Q: A tryptophan on one of the target's strands lies against the binder's helix. The target is a bacterial beta-fructofuranosidase, possibly just one domain of it, and the design is a 79-residue minibinder.

Target: MMTYTISRAEQVLQTQRQALNLRWYPHYHLAARAGWINDPNGLVWFDGWYHAFYQHHPYSTQWGPMHWGHARSKDLVHWEHLPVALAPEGPEDKDGCFSGSAVVDGDTLALIYTGHKFHGDPGDEANLYQVQCLATSRDGIHFERQGMVVDTPPGMHHFRDPKVWREGDSWYMIVGAREGDTGQVRLYRSADLRQWQDAGCWMKRKAPWAICGSARTSSPSTANAF

Starting binder: MAEYESLKKEIRELQGEEVAVELIKLPDGRAFVRVRDAEDEDGTGFIELMISYDDAEEVEANFSKELAIALRIADLILS

Folding the sequences together gives this model.
């Protein structure tokens, strides 16, 4: 059984850096991920630095779980690479530290992310289990894993990609979910990023639901809103 | 939802599209805040977001806050 530790990930990344032009490798990976996940869920200001987090697979194998790469910048142009922020070290994320959010809670930088597990073969979408996990740091460099903070609701096939933000005295989290062919979004509310209450958010969409609204035609039926 | 009461409805713009944000009270006192395509009264549009609350009167008293949250969520989903 392969153990995916931060220490092992850093050793592999050190070897890759020696084999690649450091100027191009860090900027290429960061730019691609920043451009693809253009929202602030992986970009945050903490303690005088912009921090960027990105999905990263540091090992050269056919299969391996996702990690969180980490870089910081004073100007969003010149990036200093930091140690890998998250590795799939525990049972809650053994098959990958998937996408999530980075937020600031006072003097603490917090990562809320999807802990991914396959029960069967890798890539078996019918045989997975996803939970939302928390990791925290006071120095913005070394993260302490806090474990699962939101378990998957019954009947969900997918439950991932938390987006977290603060409104007033409350934290909110939305999580993308799929029950059968029905996509939805679940909403959670928390005072402290640790205890989350289900707010019952629901959105009905059939895949593929990303079709732009400008390409849609109006429904001929307009009977009732419900 | 056949036995619901619409307490508020506001039209807003979200990413260049008009959406309706509605506060719906259920007979038992719970509520939904619903965001939908403004022209999609039958629920066939590209977005239909419903957020549940335990107390419709509390949500109504704070509707400007809850409307902003609902639009924030809808914006995040569409991004």
């Amino acid at each position: 059984m392969m153990t995916y530790t931060i220490s092992r990930a850093e050793q592999v990344l050190q070897t890759q850096r020696q084999a690649l032009n450091l100027r191009w490798y860090p900027h290429y990976h960061l730019a691609a991920r920043a451009g693809w996940i253009n929202d602030p869920n992986g970009l945050v200001w903490f303690d005088g630095w912009y921090h960027a987090f990105y999905q990263h697979h540091p090992y050269s194998t056919q299969w391996g779980p996702m990690h969180w790469g980490h870089a910081r910048s004073k100007d969003l142009v010149h990036w200093e690479h930091l140690p890998v922020a998250l590795a799939p070290e525990g049972p809650e994320d053994k098959d990958g530290c998937f996408s999530g959010s980075a937020v600031v809670d006072g003097d603490t930088l917090a990562l809320i992310y999807t802990g991914h597990k396959f029960h069967g073969d890798p890539g078996d979408e019918a045989n997975l289990y996803q939970v939302q996990c928390l990791a925290t740091s006071r120095d913005g460099i070394h993260f302490e894993r806090q474990g699962m903070v939101v378990d998957t609701p019954p009947g969900m096939h997918h439950f991932r990609d938390p987006k977290v933000w603060r409104e007033g005295d409350s934290w909110y989290m939305i999580v993308g979910a799929r029950e059968g062919d029905t996509g939805q979004v679940r909403l959670y509310r928390s005072a402290d990023l640790r205890q989350w209450q289900d707010a019952g958010c629901w959105m009905k969409r059939k895949a593929p639901w990303a079709i732009c609204g400008s390409a849609r035609t109006s429904s001929p039926s307009t009977a009732n809103a419900f | 939802m056949a036995e619901y009461e619409s307490l508020k409805k506001e039209i807003r713009e979200l990413q260049g599209e008009e959406v309706a944000v509605e506060l719906i009270k259920l007979p038992d006192g719970r509520a939904f805040v619903r965001v939908r395509d403004a022209e999609d009264e039958d629920g066939t549009g590209f977005i239909e977001l419903m957020i549940s609350y335990d107390d419709a009167e509390e949500v109504e008293a704070n509707f400007s806050k809850e409307l902003a949250i609902a639009l924030r969520i809808a914006d995040l989903i569409l991004s």

How do they meet?

A: That tryptophan is the target's Trp165, and binder residues Arg72, Ile73 and Leu76 rest on it. The binder's fourth strand also pairs with the target strand running from Ala199 to Lys204. All structures and binding changes here are computed predictions, not laboratory measurements. Each variant is compared with the parent sequence, the best design up to that point.

Q: What happens with F46E, in a binder loop, and S52E, in the fourth strand?

A: The variant ranks about level with the parent sequence, which stays. Ser52 hydrogen-bonds to the backbone of target Ala199 and Gly200, whereas Glu52 only grazes them. Glu46 brushes target Arg205 as the binder shifts. The lost bonds leave the tie unexplained.

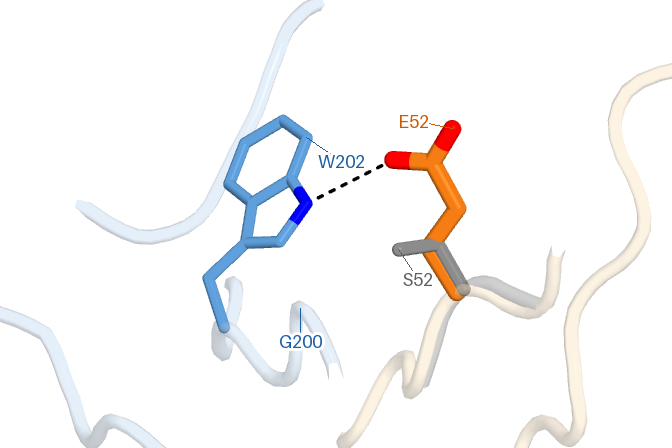
S52E near target Gly200 and Trp202, with the old side chain gray, the new one orange and target residues blue. The close-ups each come from a single predicted structure, whose polar contacts are dashed; the text counts only contacts that most of the models share.

Q: And the loop edits Y4M and S79N?

A: Computed binding goes down. Neither original residue has a stable target contact, and the variant cannot be placed reliably, so the contacts offer no explanation.

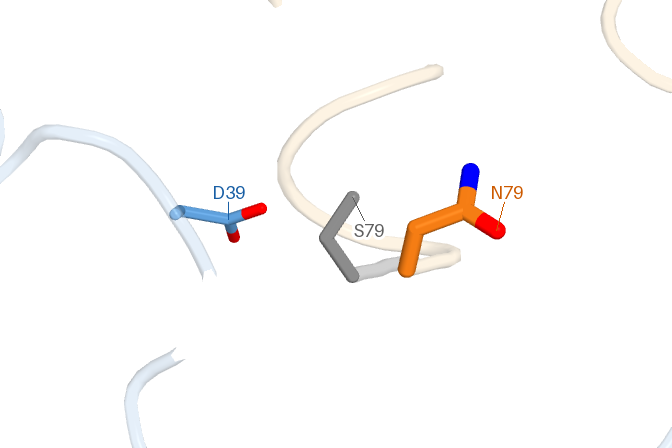
S79N overlaid on the parent pose, with target Asp39.

Q: What about R72T and I77Y, in the helix?

A: This pair scores below the parent sequence. Arg72 lies against target Trp165, and Ile77 against target Val185 and Met203. The variant's placement is uncertain. Threonine may be too short or tyrosine too bulky, but their effects cannot be separated.

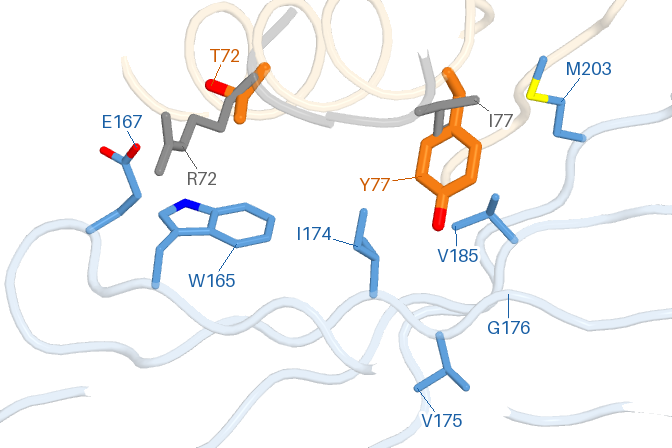
R72T and I77Y overlaid on the parent pose, with target residues including Trp165, Val185 and Met203.

Q: How does M50L fare, in the fourth strand?

A: Predicted binding hardly changes, and the edit is not kept. Met50 packs against target Trp202 and bonds to its backbone; Leu50 bonds to target Cys201 instead. The strand pairing seems able to slide at little cost.

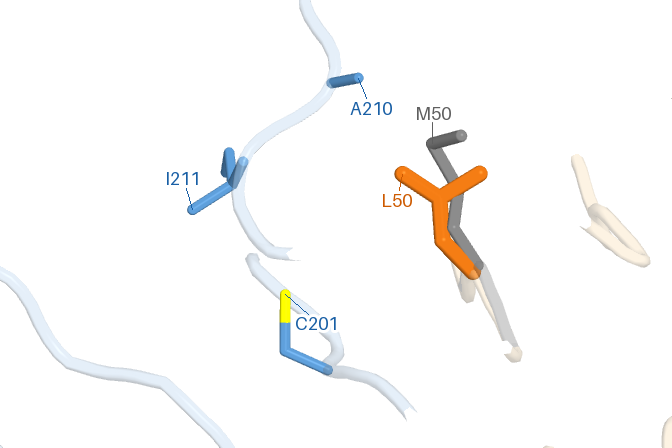
M50L with target Cys201, Ala210 and Ile211.

Q: And E48W, on the same strand?

A: It is less likely to bind, by the model. Glu48 shares a backbone hydrogen bond with target Lys204, while the variant has no dependable pose. A large aromatic ring may suit this basic stretch of the target less well than an acid does.

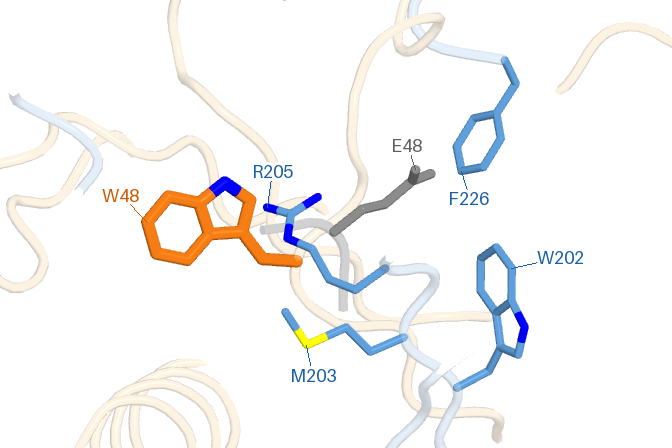
E48W overlaid on the parent pose, with target Trp202, Met203, Arg205 and Phe226.

Q: What does Y4W do together with F46E?

A: The ranking is essentially unchanged, so the parent sequence stays. Binder position 4 still lacks a lasting contact. Glu46 skims target Met203, Lys204 and Lys206, and a shift brings binder Arg72 against target Glu167.

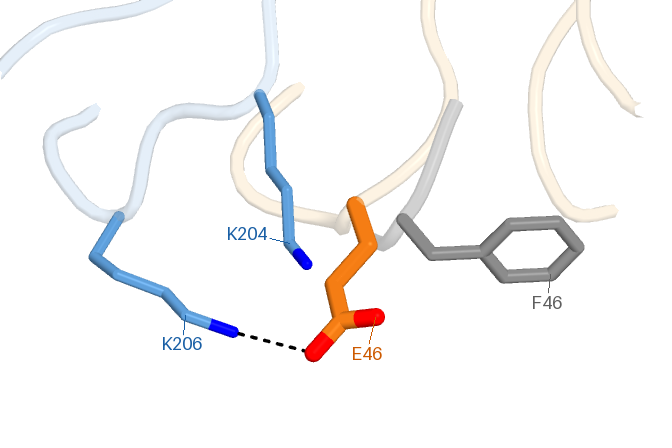
F46E with target Lys204 and Lys206.

Q: And Y4W with R34S, in the third strand?

A: That variant ranks lower. Neither original residue holds the target steadily, and no trustworthy pose emerges. Serine favors strands only modestly and might loosen the binder's sheet, but the contacts do not show a cause.

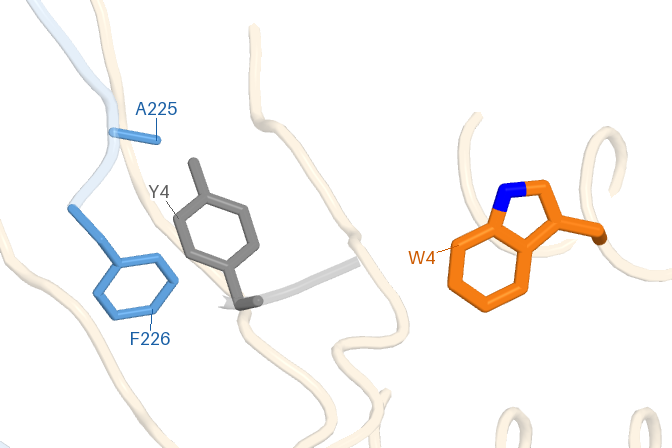
Y4W overlaid on the parent pose, with target Ala225 and Phe226.

Q: What comes of I47V and S52K, both in the fourth strand?

A: They score far above the parent sequence, and both are carried forward. Lys52 keeps serine's backbone bond to target Ala199, adds a salt bridge to target Asp198 and lies against target Phe226. Val47 meets target Trp202, where Ile47 meets Met203. In the shifted pose, binder Leu26 and Phe32 also reach Phe226, and binder Arg72 moves from target Trp165 to Glu167. A long, positive side chain plausibly suits the acidic Asp198, though neither edit is tested alone.

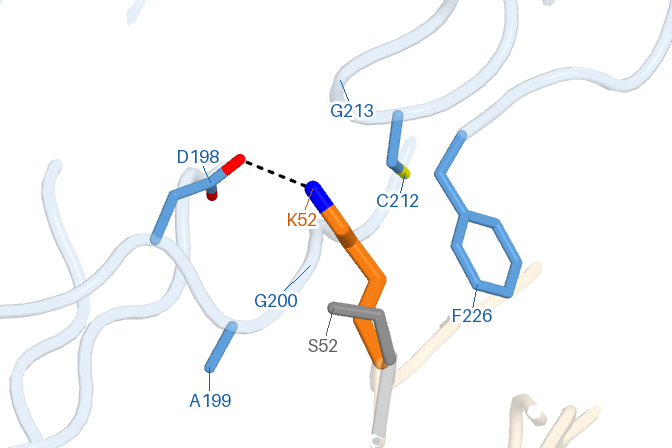
S52K with target residues including Asp198, Ala199, Gly200 and Phe226.

Q: How about A31D, in the third strand, with F46D?

A: The pair is predicted to impair binding. Asp31 loses alanine's faint contact with target Phe226, and Asp46 only brushes target Lys204. The binder moves toward target Trp209, giving up packing on Phe226 and the salt bridge to target Asp198. The new contacts apparently do not repay those losses.

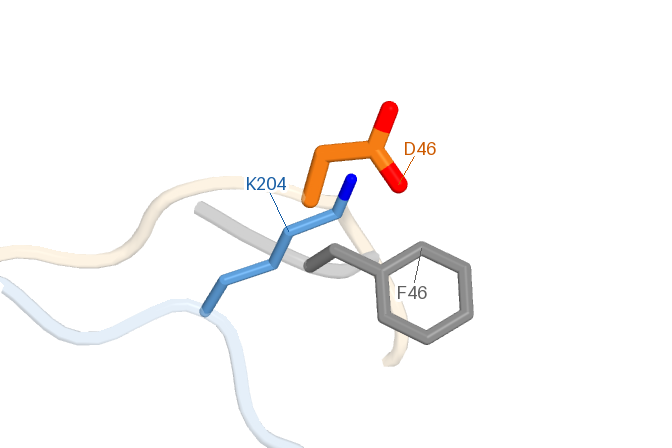
F46D with target Lys204.

Q: What do the helix edits L76N and I77L do?

A: Computed binding goes down sharply. Asn76 still meets target Trp165 and also reaches Lys163, while Leu77 keeps isoleucine's target partners, Ile174, Val185 and Trp202. The contacts alone do not explain the drop. Small, polar asparagine may cover the tryptophan poorly, or leucine's different branching may fit less snugly.

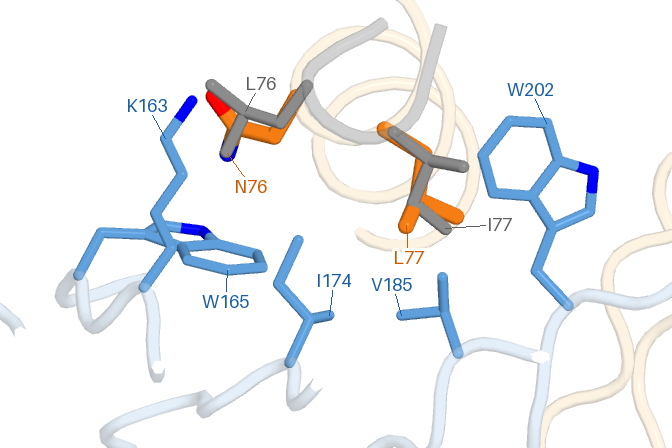
L76N and I77L with target Lys163, Trp165, Ile174, Val185 and Trp202.

Q: And R30N with F32Y, in the third strand?

A: The variant ranks far lower. Arg30 and Phe32 both lean on target Phe226, and neither replacement keeps a steady contact. As the pose changes, binder Leu26 also leaves that ring, and binder Lys52 loses its salt bridge. This suggests that the cluster around Phe226 helps hold the binder in position.

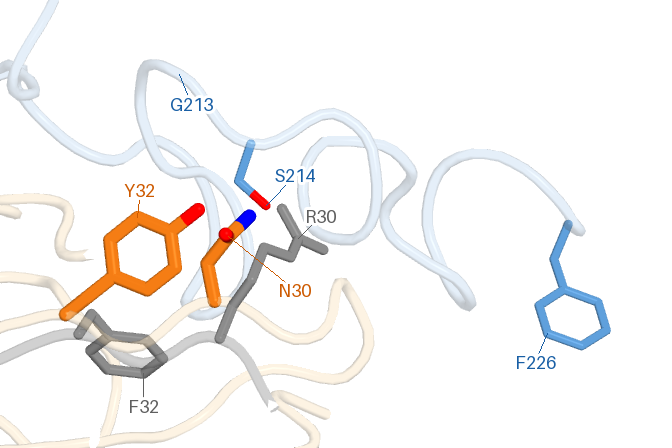
R30N and F32Y with target Gly213, Ser214 and Phe226.

Q: What about R36Y, also in the third strand, with F46E?

A: This variant ranks higher and becomes the parent sequence. Where Phe46 only skims the target, Glu46 makes a backbone hydrogen bond with target Arg205. Binder Glu48 gains a salt bridge to the same arginine, although binder Arg34 now puts a like charge nearby. Position 36 has no stable target contact before or after. Removing a positive charge and adding a negative one may ease the approach to this basic loop, but F46E brings no gain in its earlier pairings, so it cannot take the credit alone.

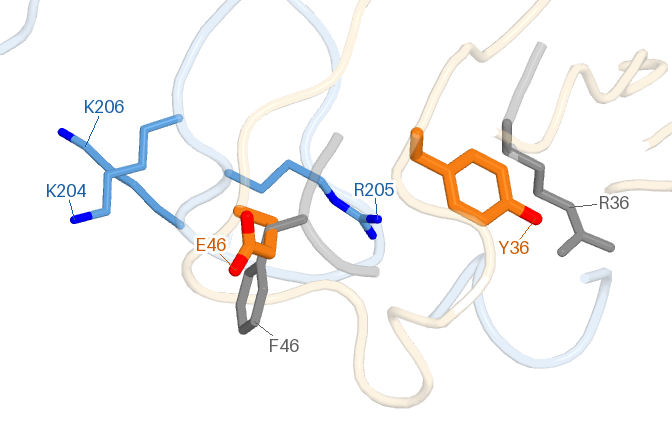
R36Y and F46E with target Lys204, Arg205 and Lys206.

Q: How does the loop edit D42N compare?

A: It scores about the same and is left behind. Asp42 has no consistent target contact, and Asn42 just grazes target Arg205 and Pro208, probably too lightly to matter.

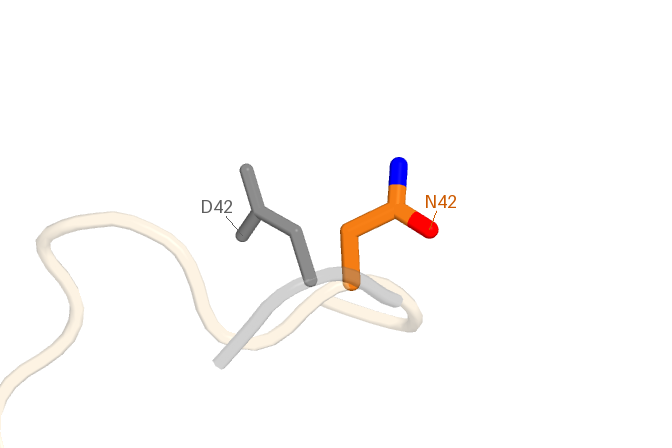
D42N, with no target residue close enough to be drawn.

Q: And R34Y with I77W?

A: By the model, this variant is far less likely to bind. Tyr34 removes the like charge near target Arg205 and settles against target Pro208 and Trp209. Trp77 keeps target Val185 and Trp202 and adds Ile174. However, the binder shifts, and its Glu46 and Glu48 lose their backbone bonds to the target. The extra packing seems to come at the expense of strand pairing.

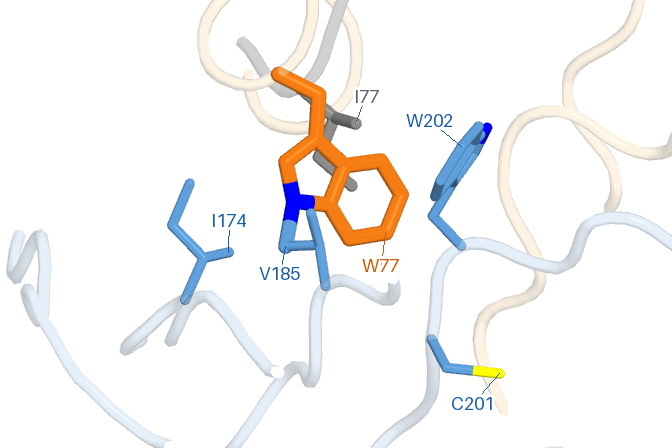
I77W with target Ile174, Val185, Cys201 and Trp202.

Q: What happens with E48L and I51V, in the fourth strand?

A: They score below the parent sequence. Val51 keeps isoleucine's contact with target Leu187, but Leu48 loses the salt bridge to target Arg205 and the backbone bond to target Met203. Binder Glu46 loses its backbone bond too. Together with E48W, this suggests that a hydrophobic side chain is a poor match for position 48, though I51V may contribute.

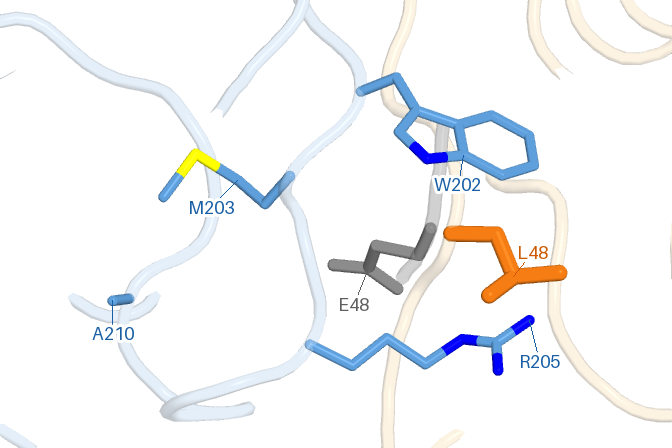
E48L with target Trp202, Met203, Arg205 and Ala210.

Q: And I24M, in the second strand, with I77W?

A: Predicted binding falls steeply. Position 24 has no steady target contact in either form, and Trp77 meets target Val185 and Trp202 just as isoleucine does, so the contacts show no cause. Every variant that replaces Ile77 ranks lower, which hints at a preference for its shape, but each carries another edit.

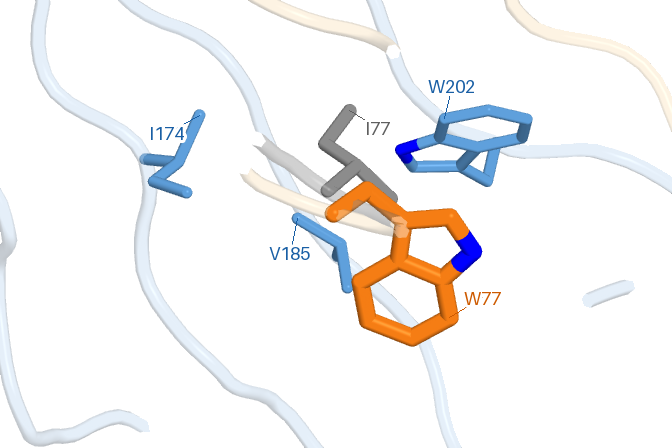
I77W with target Ile174, Val185 and Trp202.

Q: What does L76K do, in the helix?

A: It is predicted to improve binding and joins the parent sequence. Like leucine, Lys76 rests on target Trp165, and it adds a hydrogen bond from its backbone to target Lys163. Lysine's long carbon chain can probably cover the ring while leaving its charged tip in water, which the shorter asparagine could not do as well.

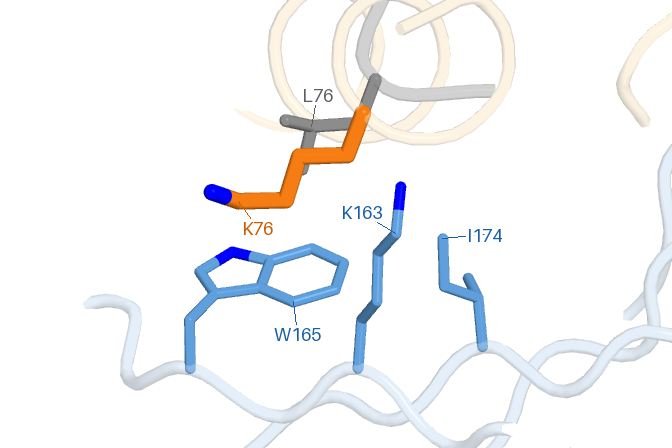
L76K with target Lys163, Trp165 and Ile174.

Q: And R72Y with S79D, at the binder's end?

A: The pair ranks far below the parent sequence. Arg72 forms a salt bridge with target Glu167; Tyr72 gives it up and lies on target Trp165. Position 79 only brushes target Lys163 either way. The lost charge pair is the likelier cause, though it is not isolated.

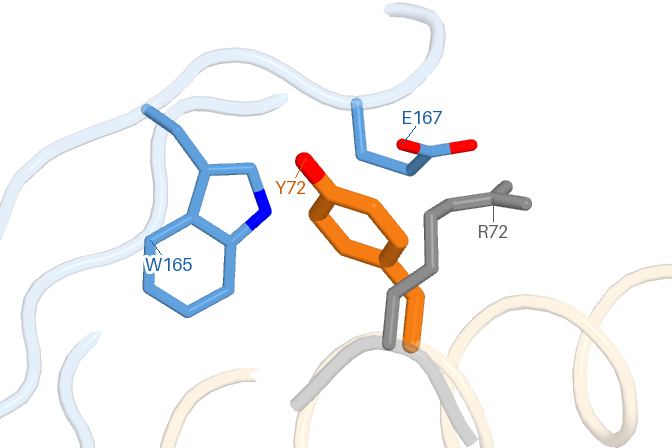
R72Y with target Trp165 and Glu167.

Q: Which design ranks highest overall?

A: The one carrying R36Y, F46E, I47V, S52K and L76K. It scores far above the start, and its interface is predicted with confidence.

Final binder: MAEYESLKKEIRELQGEEVAVELIKLPDGRAFVRVYDAEDEDGTGEVELMIKYDDAEEVEANFSKELAIALRIADKILS

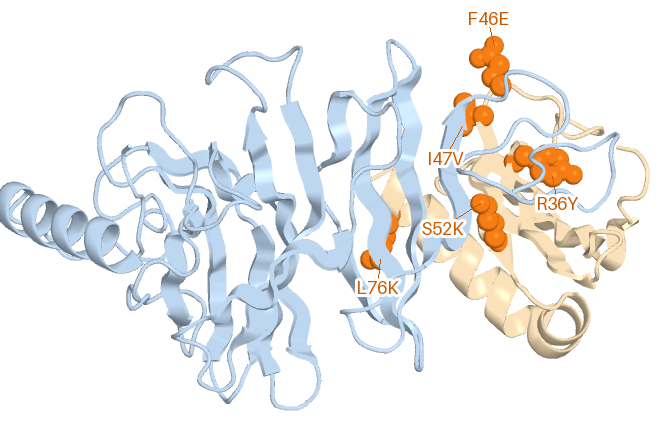
The whole final complex, with the target pale blue, the binder pale orange and side chains that differ from the start as orange spheres.

Q: What does this target want from a binder?

A: The predictions favor a strand that pairs with the target's backbone from Ala199 to Arg205, with complementary charges at its ends: binder Lys52 for target Asp198, and binder Glu48 for target Arg205, with Glu46 nearby. Along that strand, the binder's hydrophobic Val47, Leu49, Met50 and Ile51 cover target Trp202, Ile211 and Leu187.

On the binder's helix, they favor a positive Arg72 for target Glu167, aliphatic Ile69 and Ile73 against target Tyr172, a long Lys76 across target Trp165, and a compact, branched Ile77 among target Ile174, Val185 and Trp202. Binder Leu26, Arg30 and Phe32 supply packing around target Phe226, while binder Met1, Tyr4, Ile24 and Phe32 offer nonpolar surface to target Trp209.

The predictions disfavor hydrophobic replacements at binder position 48. With less certainty, since the edits come in pairs, they also argue against aromatic rings or leucine at 77, asparagine at 76, losing the charge at 72, and trading strand pairing or the Phe226 cluster for packing elsewhere.